# Antibody replacements against a bacterial YjbQ family protein

The target, a bacterial YjbQ family protein: MTILESFNVKTRAKDEWVAVTREVESIVSRSGVREGICVVFVPHTTAAVTINENADPDVPRDVLFALDSISPDRREFRHGEGNSAAHTKTALVGPSLTVIVTGGRLLLGTWQGIWFNEYDGPRTRHVHVRVLGE

The starting antibody Fv, numbered sequentially along each chain: VH: EVQLVESGGGLVKPGGSLKLSCAASGFTLKNFAMSWVRQTPEKRLEWVAMIGIVGGMEYYPDSVKGRFTISRDNAKNTLYLQMSSLRSEDTAMYYCARVRKKLGFDYWGQGTLVTVSA VL: DIQMTQSPASQSASLGESVTITCLASQTTFNDLAWYQQKPGKSPQLLIYAASKLADGVPSRFSGSGSGTKFSFKISSLQAEDFVSYYCQQQAYLPLTFGGGTKLEIK

Predicted structure:
Amino acid sequence: MTILESFNVKTRAKDEWVAVTREVESIVSRSGVREGICVVFVPHTTAAVTINENADPDVPRDVLFALDSISPDRREFRHGEGNSAAHTKTALVGPSLTVIVTGGRLLLGTWQGIWFNEYDGPRTRHVHVRVLGE
Amino acid sequence: EVQLVESGGGLVKPGGSLKLSCAASGFTLKNFAMSWVRQTPEKRLEWVAMIGIVGGMEYYPDSVKGRFTISRDNAKNTLYLQMSSLRSEDTAMYYCARVRKKLGFDYWGQGTLVTVSA
Amino acid sequence: DIQMTQSPASQSASLGESVTITCLASQTTFNDLAWYQQKPGKSPQLLIYAASKLADGVPSRFSGSGSGTKFSFKISSLQAEDFVSYYCQQQAYLPLTFGGGTKLEIK
């Protein structure tokens, strides 16, 4: 079984994490896949997707702060749009996730959520979800 | 001091609805994940709902999914459980609990009794 | 779903003795396991979190150990107030699940 669905994320800040676990779980549920894999793909070069803690808003805040320390704007950057810090954050995090589907659900730990990562917003962004059954 | 006070329980017929409330004091509700847990007459503890800090992070076991809705009103510092399509097996003492990240439910209310009987 | 098998379901003991209660998980829970005490007519109270860490204000006679699938809860030097019910709970994976409980009775 194979299902491909997509949704948009409207971001409101330059750097922002948006919880998308519910949207992905809904797609898995509609797919009818009981056992398999779910691929979440972000088709952007300045936005990414990750799994991280869903229980404390300080975690996304602290991670965003830490990423700014790792990937600040630098005067040596030559990219004409001036957003190489955002491209670097995207390269570090990555544009896709693969999550196990078992029992008709995503196999996530209790405190894991799926987070859309905006690094060059505000924008309307796209997410693709592919569910592959056994 | 942290306190959780449940209300809204009572006797209801099968198929009926109830809305439980949990008034929180001594902490800011919006900063914590929260949960509802019920205790059956046989003394089994069953988790029935959890809400994360961010909207759209509501979780349920299959036994209540589609019938129960957890929500919160951060301005009122109050947690809710909307129950519908109630069944006799939903008869239990319902507790709200504060979720201590990764570790446990560190504060519980005193509970409110829900009895589902013809 | 992770099934928690708690044993024994009941146990008798005398004041001053030690007892051990066990929970077995059907899949690994890492160390995401909690122990609760419940006095008659009261709500549960957290005793142990992260398998082995005492919650604030919990007497040192209570202890927890284990990881993965096998966990133990021990009460040393039983006091009169300890003869109540105890439950484990895993928090590693949803749905969150509790053990069936152990009622501790005075001999």
């Amino acid at each position: 079984m194979t299902i491909l669905e997509s949704f948009n994320v409207k971001t409101r800040a330059k750097d922002e994490w948006v919880a998308v676990t519910r949207e992905v779980e809904s797609i898995v549920s509609r797919s009818g896949v009981r056992e398999g894999i779910c691929v979440v793909f972000v088709p952007h070069t300045t936005a990414a997707v990750t799994i991280n803690e869903n229980a404390d808003p300080d975690v996304p805040r602290d991670v965003l702060f830490a990423l700014d320390s790792i990937s600040p704007d630098r005067r040596e950057f030559r990219h004409g749009e001036g957003n190489s810090a955002a491209h670097t954050k995207t390269a570090l995090v990555g544009p896709s996730l693969t999550v196990i589907v078992t029992g008709g659900r995503l196999l996530l730990g209790t405190w894991q959520g799926i987070w859309f990562n905006e690094y060059d917003g505000p924008r309307t962004r796209h997410v693709h979800v592919r569910v592959l059954g056994e | 001091e942290v306190q959780l006070v449940e209300s809204g329980g009572g006797l209801v017929k099968p198929g009926g609805s109830l809305k439980l409330s949990c008034a929180a004091s001594g902490f800011t509700l919006k900063n914590f994940a929260m949960s509802w847990v019920r205790q059956t007459p046989e003394k089994r503890l069953e988790w029935v709902a959890m809400i994360g800090i961010v909207g759209g992070m509501e979780y349920y076991p299959d036994s209540v999914k589609g019938r129960f809705t957890i929500s919160r009103d951060n301005a009122k510092n109050t947690l809710y459980l909307q129950m519908s399509s109630l069944r006799s097996e939903d008869t239990a003492m319902y507790y709200c609990a504060r979720v201590r990240k990764k570790l446990g439910f560190d504060y519980w209310g005193q509970g409110t009794l829900v009895t589902v009987s013809a | 779903d992770i099934q928690m098998t708690q044993s024994p379901a009941s146990q008798s003991a005398s004041l001053g003795e030690s007892v051990t209660i066990t929970c077995l998980a059907s899949q690994t829970t890492f160390n995401d396991l909690a122990w609760y005490q419940q006095k008659p007519g009261k709500s549960p109270q957290l005793l142990i979190y992260a398998a082995s860490k005492l919650a604030d204000g919990v007497p040192s006679r209570f202890s927890g150990s284990g990881s993965g699938t096998k966990f133990s809860f021990k009460i040393s030097s039983l006091q009169a107030e300890d003869f109540v019910s105890y439950y484990c709970q895993q928090q590693a994976y949803l749905p969150l699940t509790f053990g069936g409980g152990t009622k501790l009775e005075i001999k």

All structures and binding effects here come from computation, not measurement.

## 1. VH G52M + K101P

VH Gly52 has no steady contact, while VH Lys101 meets target Ala55 and forms a salt bridge with target Glu53. What does replacing both do?

The mutant outperforms the start in silico and becomes the incumbent. Both new residues pack against target Trp111, and VH Pro101 retains target Ala55. Covering the indole may outweigh losing salt bridges, here and at VH Glu58.

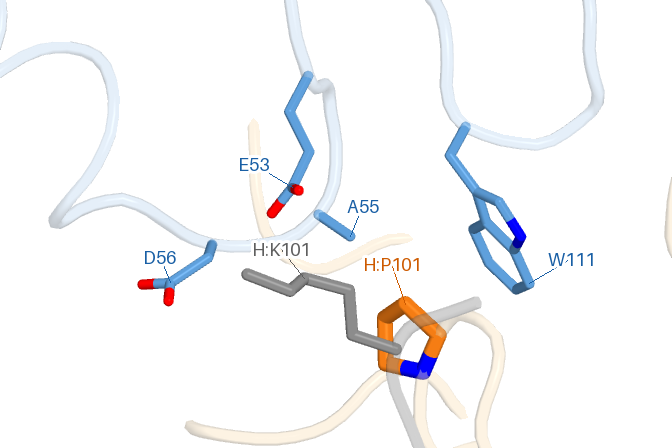
VH K101P, old side chain gray and new orange, with target Glu53, Ala55 and Trp111 in blue. The close-ups each come from a single predicted structure, whose polar contacts are dashed; some don't hold up in repeat predictions, and the text doesn't count them.

## 2. VH G55Y + P101Y

VH Gly55 grazes target Ala19 and Arg22; VH Pro101 rests against target Ala55 and Trp111. How do two tyrosines fare?

Predicted binding is weaker. VH Tyr55 reaches target Ala19 and VH Tyr101 hydrogen-bonds to target Glu53, but VH Lys102 leaves target Trp111, perhaps reflecting a disturbed loop.

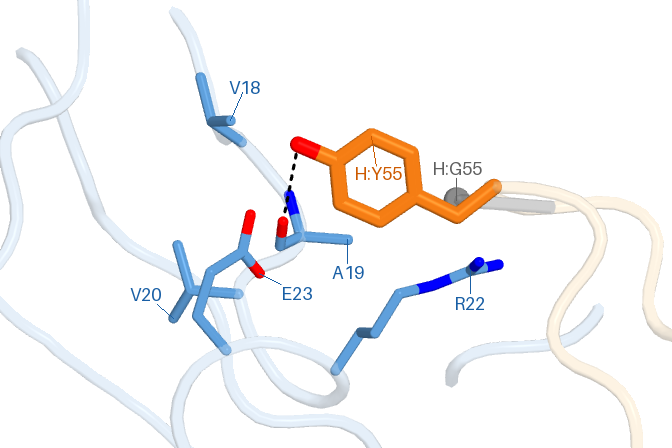
VH G55Y beside target Ala19 and Arg22.

## 3. VH Y59F + P101I

VH Tyr59 skims target Thr21, Glu25 and Asn54. What if it loses its hydroxyl while isoleucine replaces the proline against target Trp111?

This mutant scores below the incumbent. VH Phe59 has no steady contact, though VH Ile101 adds target Glu53 and Asp56. Proline's rigidity may matter more than extra reach.

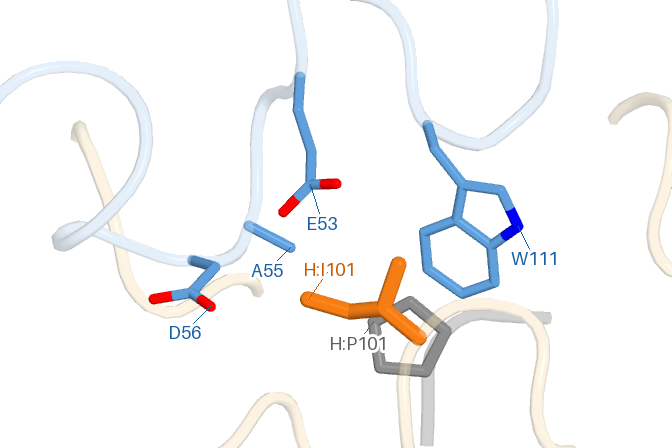
VH P101I with target Glu53, Ala55, Asp56 and Trp111.

## 4. VH I53R

VH Ile53 lies against target Ala55 and Pro57. What does arginine do here?

Predicted binding is about the same, so the incumbent stays. Arginine keeps both contacts and adds a salt bridge to target Asp56, possibly offset by the cost of shedding water.

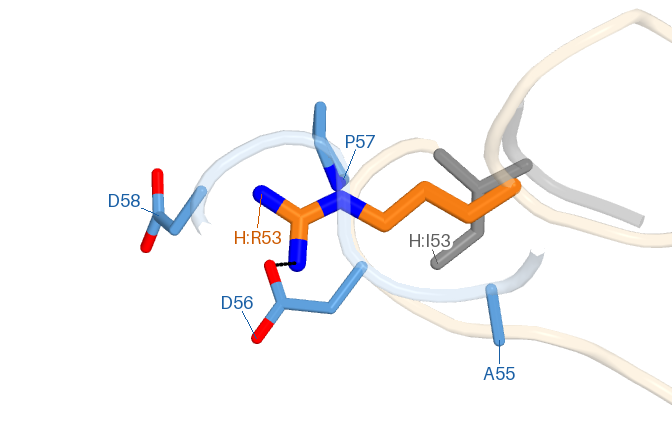
VH I53R near target Ala55, Asp56 and Pro57.

## 5. VH P101D + VL L96Q

VH Pro101 contacts target Ala55 and Trp111, and VL Leu96 brushes target Thr110. How do polar replacements compare?

They bring a predicted loss. VL Gln96 makes only glancing contacts, while VH Asp101 gives up the packing and sits near target Glu53, which probably repels it.

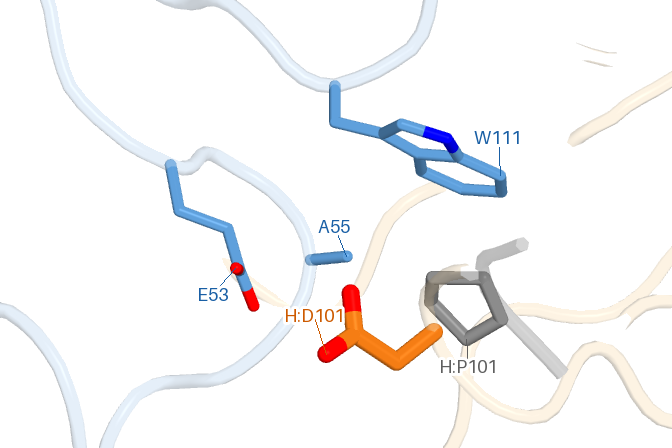
VH P101D with target Glu53, Ala55 and Trp111.

## 6. VH G55W + K102V

VH Gly55 hardly reaches target Ala19 and Arg22, whereas VH Lys102 leans on target Trp111. What follows from two hydrophobic replacements?

The pair underperforms in silico. VH Trp55 meets target Ala19 and Trp115, but VH Val102 only grazes target Trp111. Either the added bulk or the lost packing could be responsible.

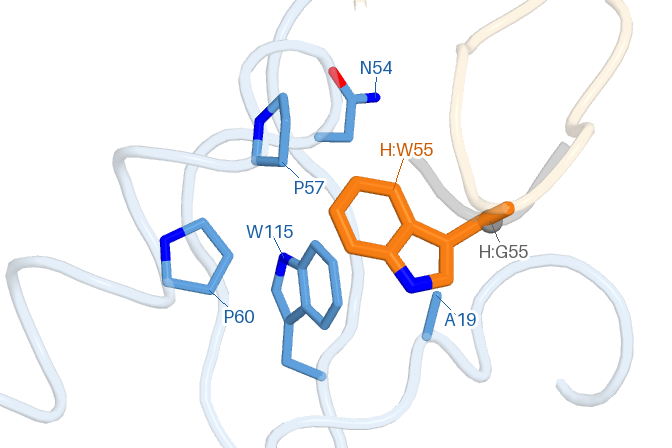
VH G55W near target Ala19 and Trp115.

## 7. VH K102L + VL L94Q

VH Lys102 touches target Trp111, and VL Leu94 touches target Thr110. What happens when both change?

The mutant scores level with the incumbent and is not kept. VL Gln94 holds target Thr110, while VH Leu102 largely releases target Trp111, suggesting that the lysine's contact is dispensable.

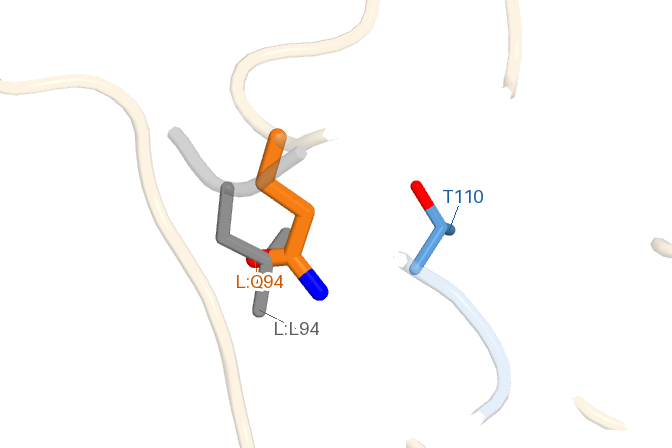
VL L94Q beside target Thr110.

## 8. VH G55E + P101L

VH Gly55 sits loosely by target Ala19 and Arg22, and VH Pro101 against target Ala55 and Trp111. How do glutamate and leucine compare?

Predicted binding weakens. VH Glu55 finds no steady partner, while VH Leu101 keeps proline's contacts and adds target Glu53, again hinting that the ring itself matters.

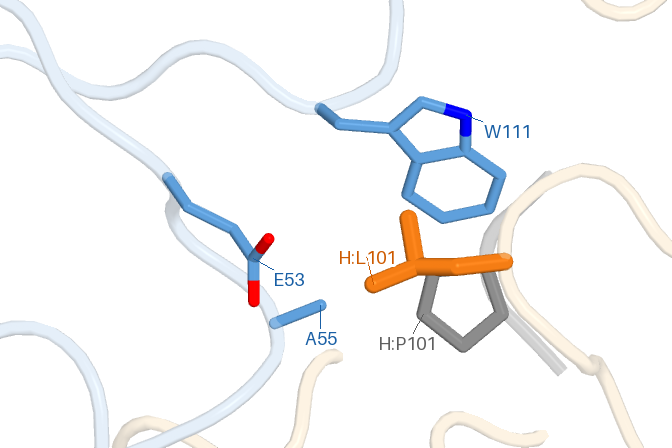
VH P101L with target Glu53, Ala55 and Trp111.

## 9. VH G56L + VL Y93S

VH Gly56 makes a backbone hydrogen bond to target Arg22; VL Tyr93 makes one to target Thr110 and covers target Leu107, Leu108 and Gly109. What does replacing them do?

The predicted loss is large. The complex cannot be modelled reliably, so no new contacts explain it. Losing glycine's flexibility or tyrosine's ring could be the cause.

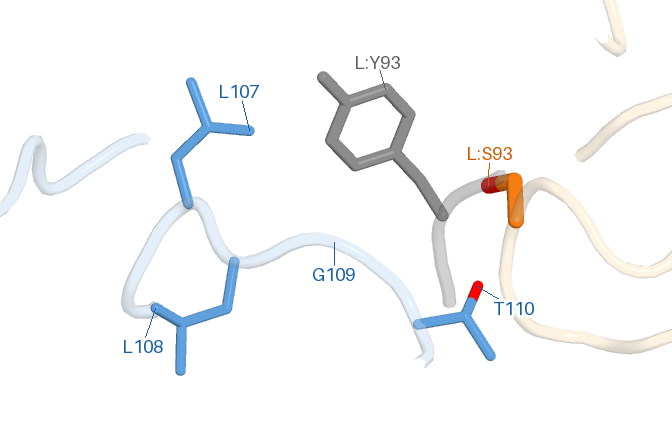
VL Y93S with target Leu107 through Thr110.

## 10. VH G55Q

VH Gly55 only brushes target Ala19 and Arg22. What about glutamine alone?

It scores above the incumbent and replaces it. VH Gln55 hydrogen-bonds to target Glu23 and the backbone of target Ala19, Thr21 and Arg22, and packs against target Ala19 and Val20. Its amide, both donor and acceptor, seems well matched to this stretch.

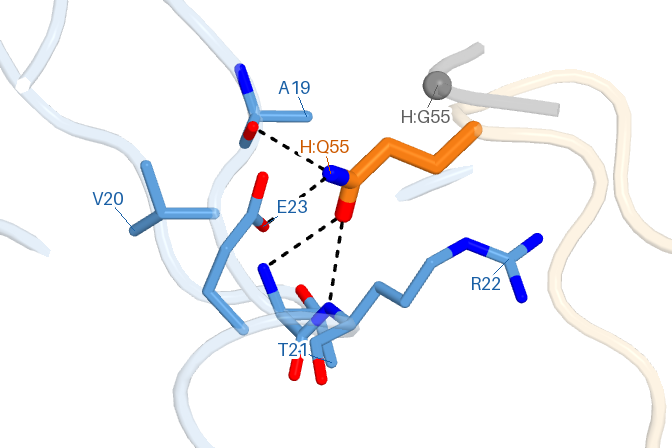
VH G55Q with target Ala19 through Glu23.

## 11. VH K102N + VL L96Y

VH Lys102 rests on target Trp111, and VL Leu96 on target Thr110. How do asparagine and tyrosine fare?

They underperform in silico. VH Asn102 loses steady contact, and VL Tyr96 keeps target Thr110. VL Gln91 and Ala92 also lose contacts, suggesting that the larger ring crowds its neighbors.

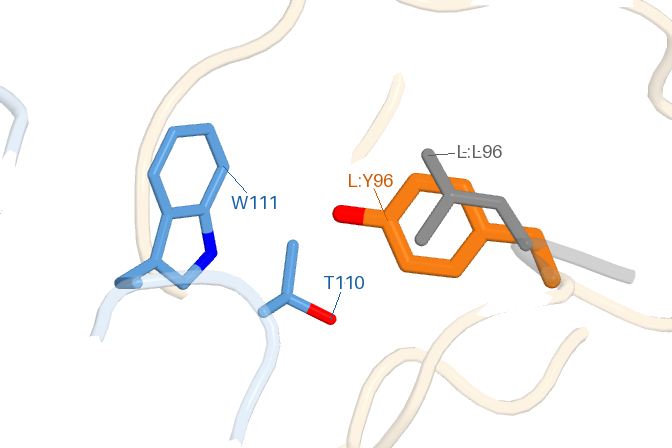
VL L96Y beside target Thr110 and Trp111.

## 12. VH Y59K + VL L94I

VH Tyr59 lightly touches target Thr21, Glu25 and Asn54, while VL Leu94 meets target Thr110. What do lysine and isoleucine bring?

Predicted binding is much weaker. VH Lys59 gains a salt bridge to target Glu25 and VL Ile94 retains target Thr110, but VH Met52, Val54 and Gln55 each lose a contact. A shift of that VH loop may be to blame.

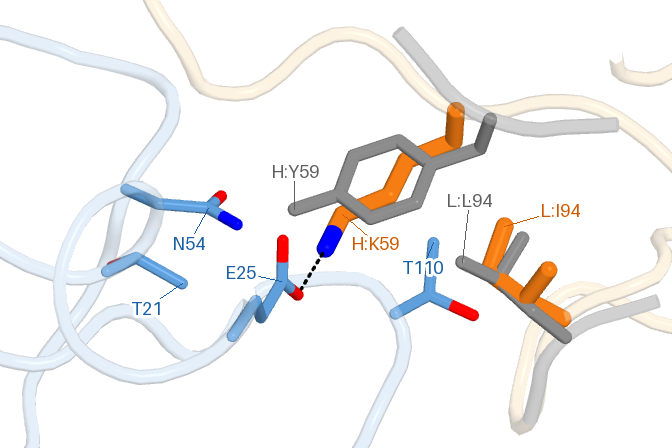
VH Y59K + VL L94I with target Thr21, Glu25, Asn54 and Thr110.

## 13. VH Q55M + VL A92N

VH Gln55 hydrogen-bonds along the target's Ala19–Glu23 stretch, and the VL Ala92 backbone bonds to target Thr110. What is the effect of changing both?

The mutant scores far below the incumbent. VL Asn92 preserves its backbone bonds, but VH Met55 loses the amide's network, probably part of the cost.

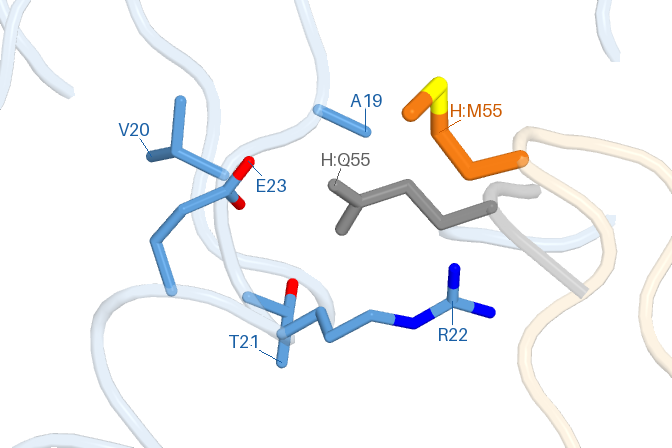
VH Q55M with target Ala19 through Glu23.

## 14. VH I53T + V54A

VH Ile53 contacts target Ala55, and VH Val54 contacts target Asn54 and Trp115. What happens with smaller side chains?

A predicted gain makes this the incumbent. VH Thr53 hydrogen-bonds to the backbone of target Asn54 and Ala55, while VH Ala54 keeps its packing and pairs backbones with target Asn54. Together they may let the loop settle closer.

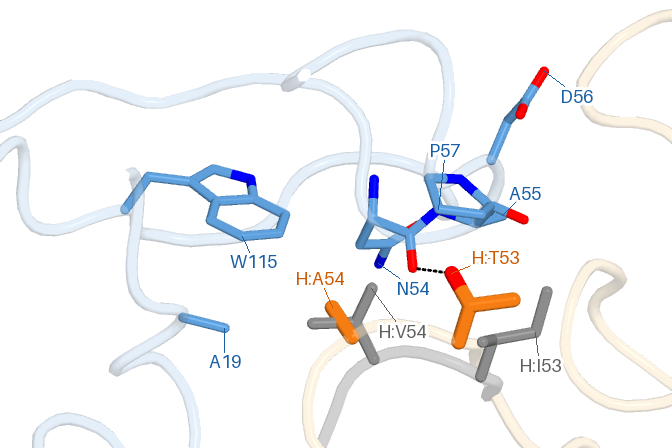
VH I53T + V54A with target Asn54, Ala55, Pro57 and Trp115.

## 15. VH V99A + VL Q91H

VH Val99 and VL Gln91 both touch target Trp111, and the latter has a backbone hydrogen bond to target Thr110. How do alanine and histidine compare?

Predicted binding is stronger, and both replacements are kept. VH Ala99 still touches target Trp111, which gains hydrogen bonds from VL His91 and the VH Pro101 backbone. The pair probably improves the fit around this tryptophan.

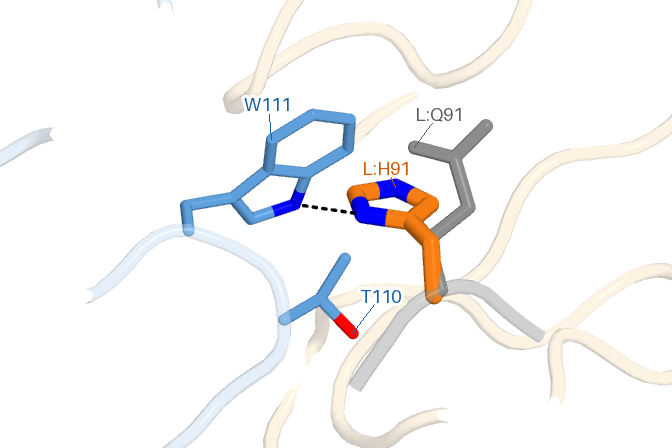
VL Q91H beside target Thr110 and Trp111.

## 16. VH Q55M

VH Gln55 still bonds along target Ala19–Glu23. What does methionine do on its own?

It underperforms the incumbent in silico. VH Met55 retains only packing against target Ala19 and a backbone bond to target Arg22. Since the two side chains are similar in size, the missing amide is the likely reason.

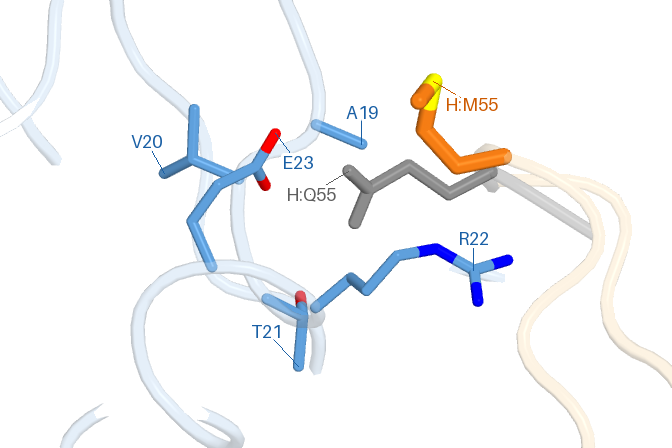
VH Q55M alongside target Ala19 through Glu23.

## 17. VH M57W + VL Y93T

VH Met57 lies against target Thr21 and Arg22, and VL Tyr93 across target Leu107–Gly109. What if the first grows and the second shrinks?

The result is a large predicted loss. VH Trp57 adds target Ala19 and Val20, but VH Gln55 loses contacts there, and VL Thr93 keeps only its backbone bond. Both crowding and lost aromatic packing may contribute.

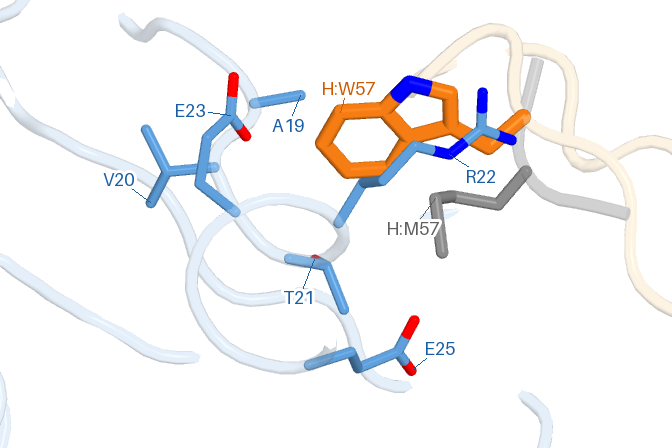
VH M57W with target Ala19, Val20, Thr21 and Arg22.

## What this target wants from a binder

Mutant 15 is the best design and far outperforms the start in silico. It carries VH G52M + I53T + V54A + G55Q + V99A + K101P and VL Q91H.

Its sequence: VH: EVQLVESGGGLVKPGGSLKLSCAASGFTLKNFAMSWVRQTPEKRLEWVAMIMTAQGMEYYPDSVKGRFTISRDNAKNTLYLQMSSLRSEDTAMYYCARARPKLGFDYWGQGTLVTVSA VL: DIQMTQSPASQSASLGESVTITCLASQTTFNDLAWYQQKPGKSPQLLIYAASKLADGVPSRFSGSGSGTKFSFKISSLQAEDFVSYYCQQHAYLPLTFGGGTKLEIK

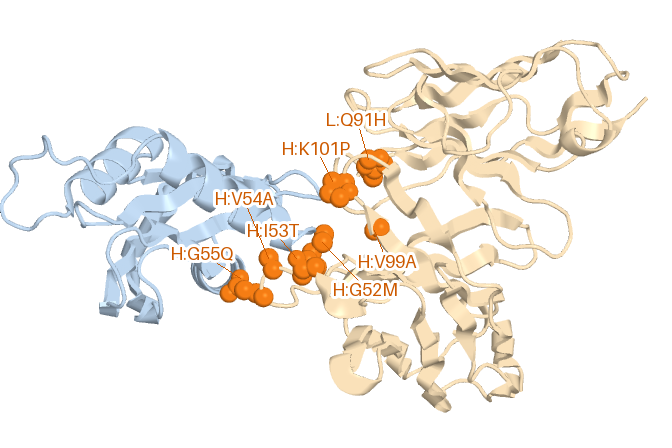
The final complex, target pale blue and binder pale orange, with side chains that differ from the start as orange spheres.

The predictions favor surrounding target Trp111 with nonpolar side chains at VH Met50, Met52, Ala99 and Pro101, plus a hydrogen-bonding partner at VL His91. Nearby, they favor backbone bonds from VL positions 91–94 to target Thr110, and the ring of VL Tyr93 over target Leu107–Gly109.

They also favor hydrogen bonds to the target's backbone, from the small VH Thr53 and Ala54 at target Asn54 and Ala55, and from the VH Gln55 amide along target Ala19–Arg22. That glutamine is the only retained replacement tested alone.

They disfavor methionine at VH 55 and, on the evidence of paired replacements, aromatic or acidic residues there, replacing VH Pro101 or Tyr59, and shrinking VL Tyr93. Adding a salt bridge is not in itself enough for a predicted gain.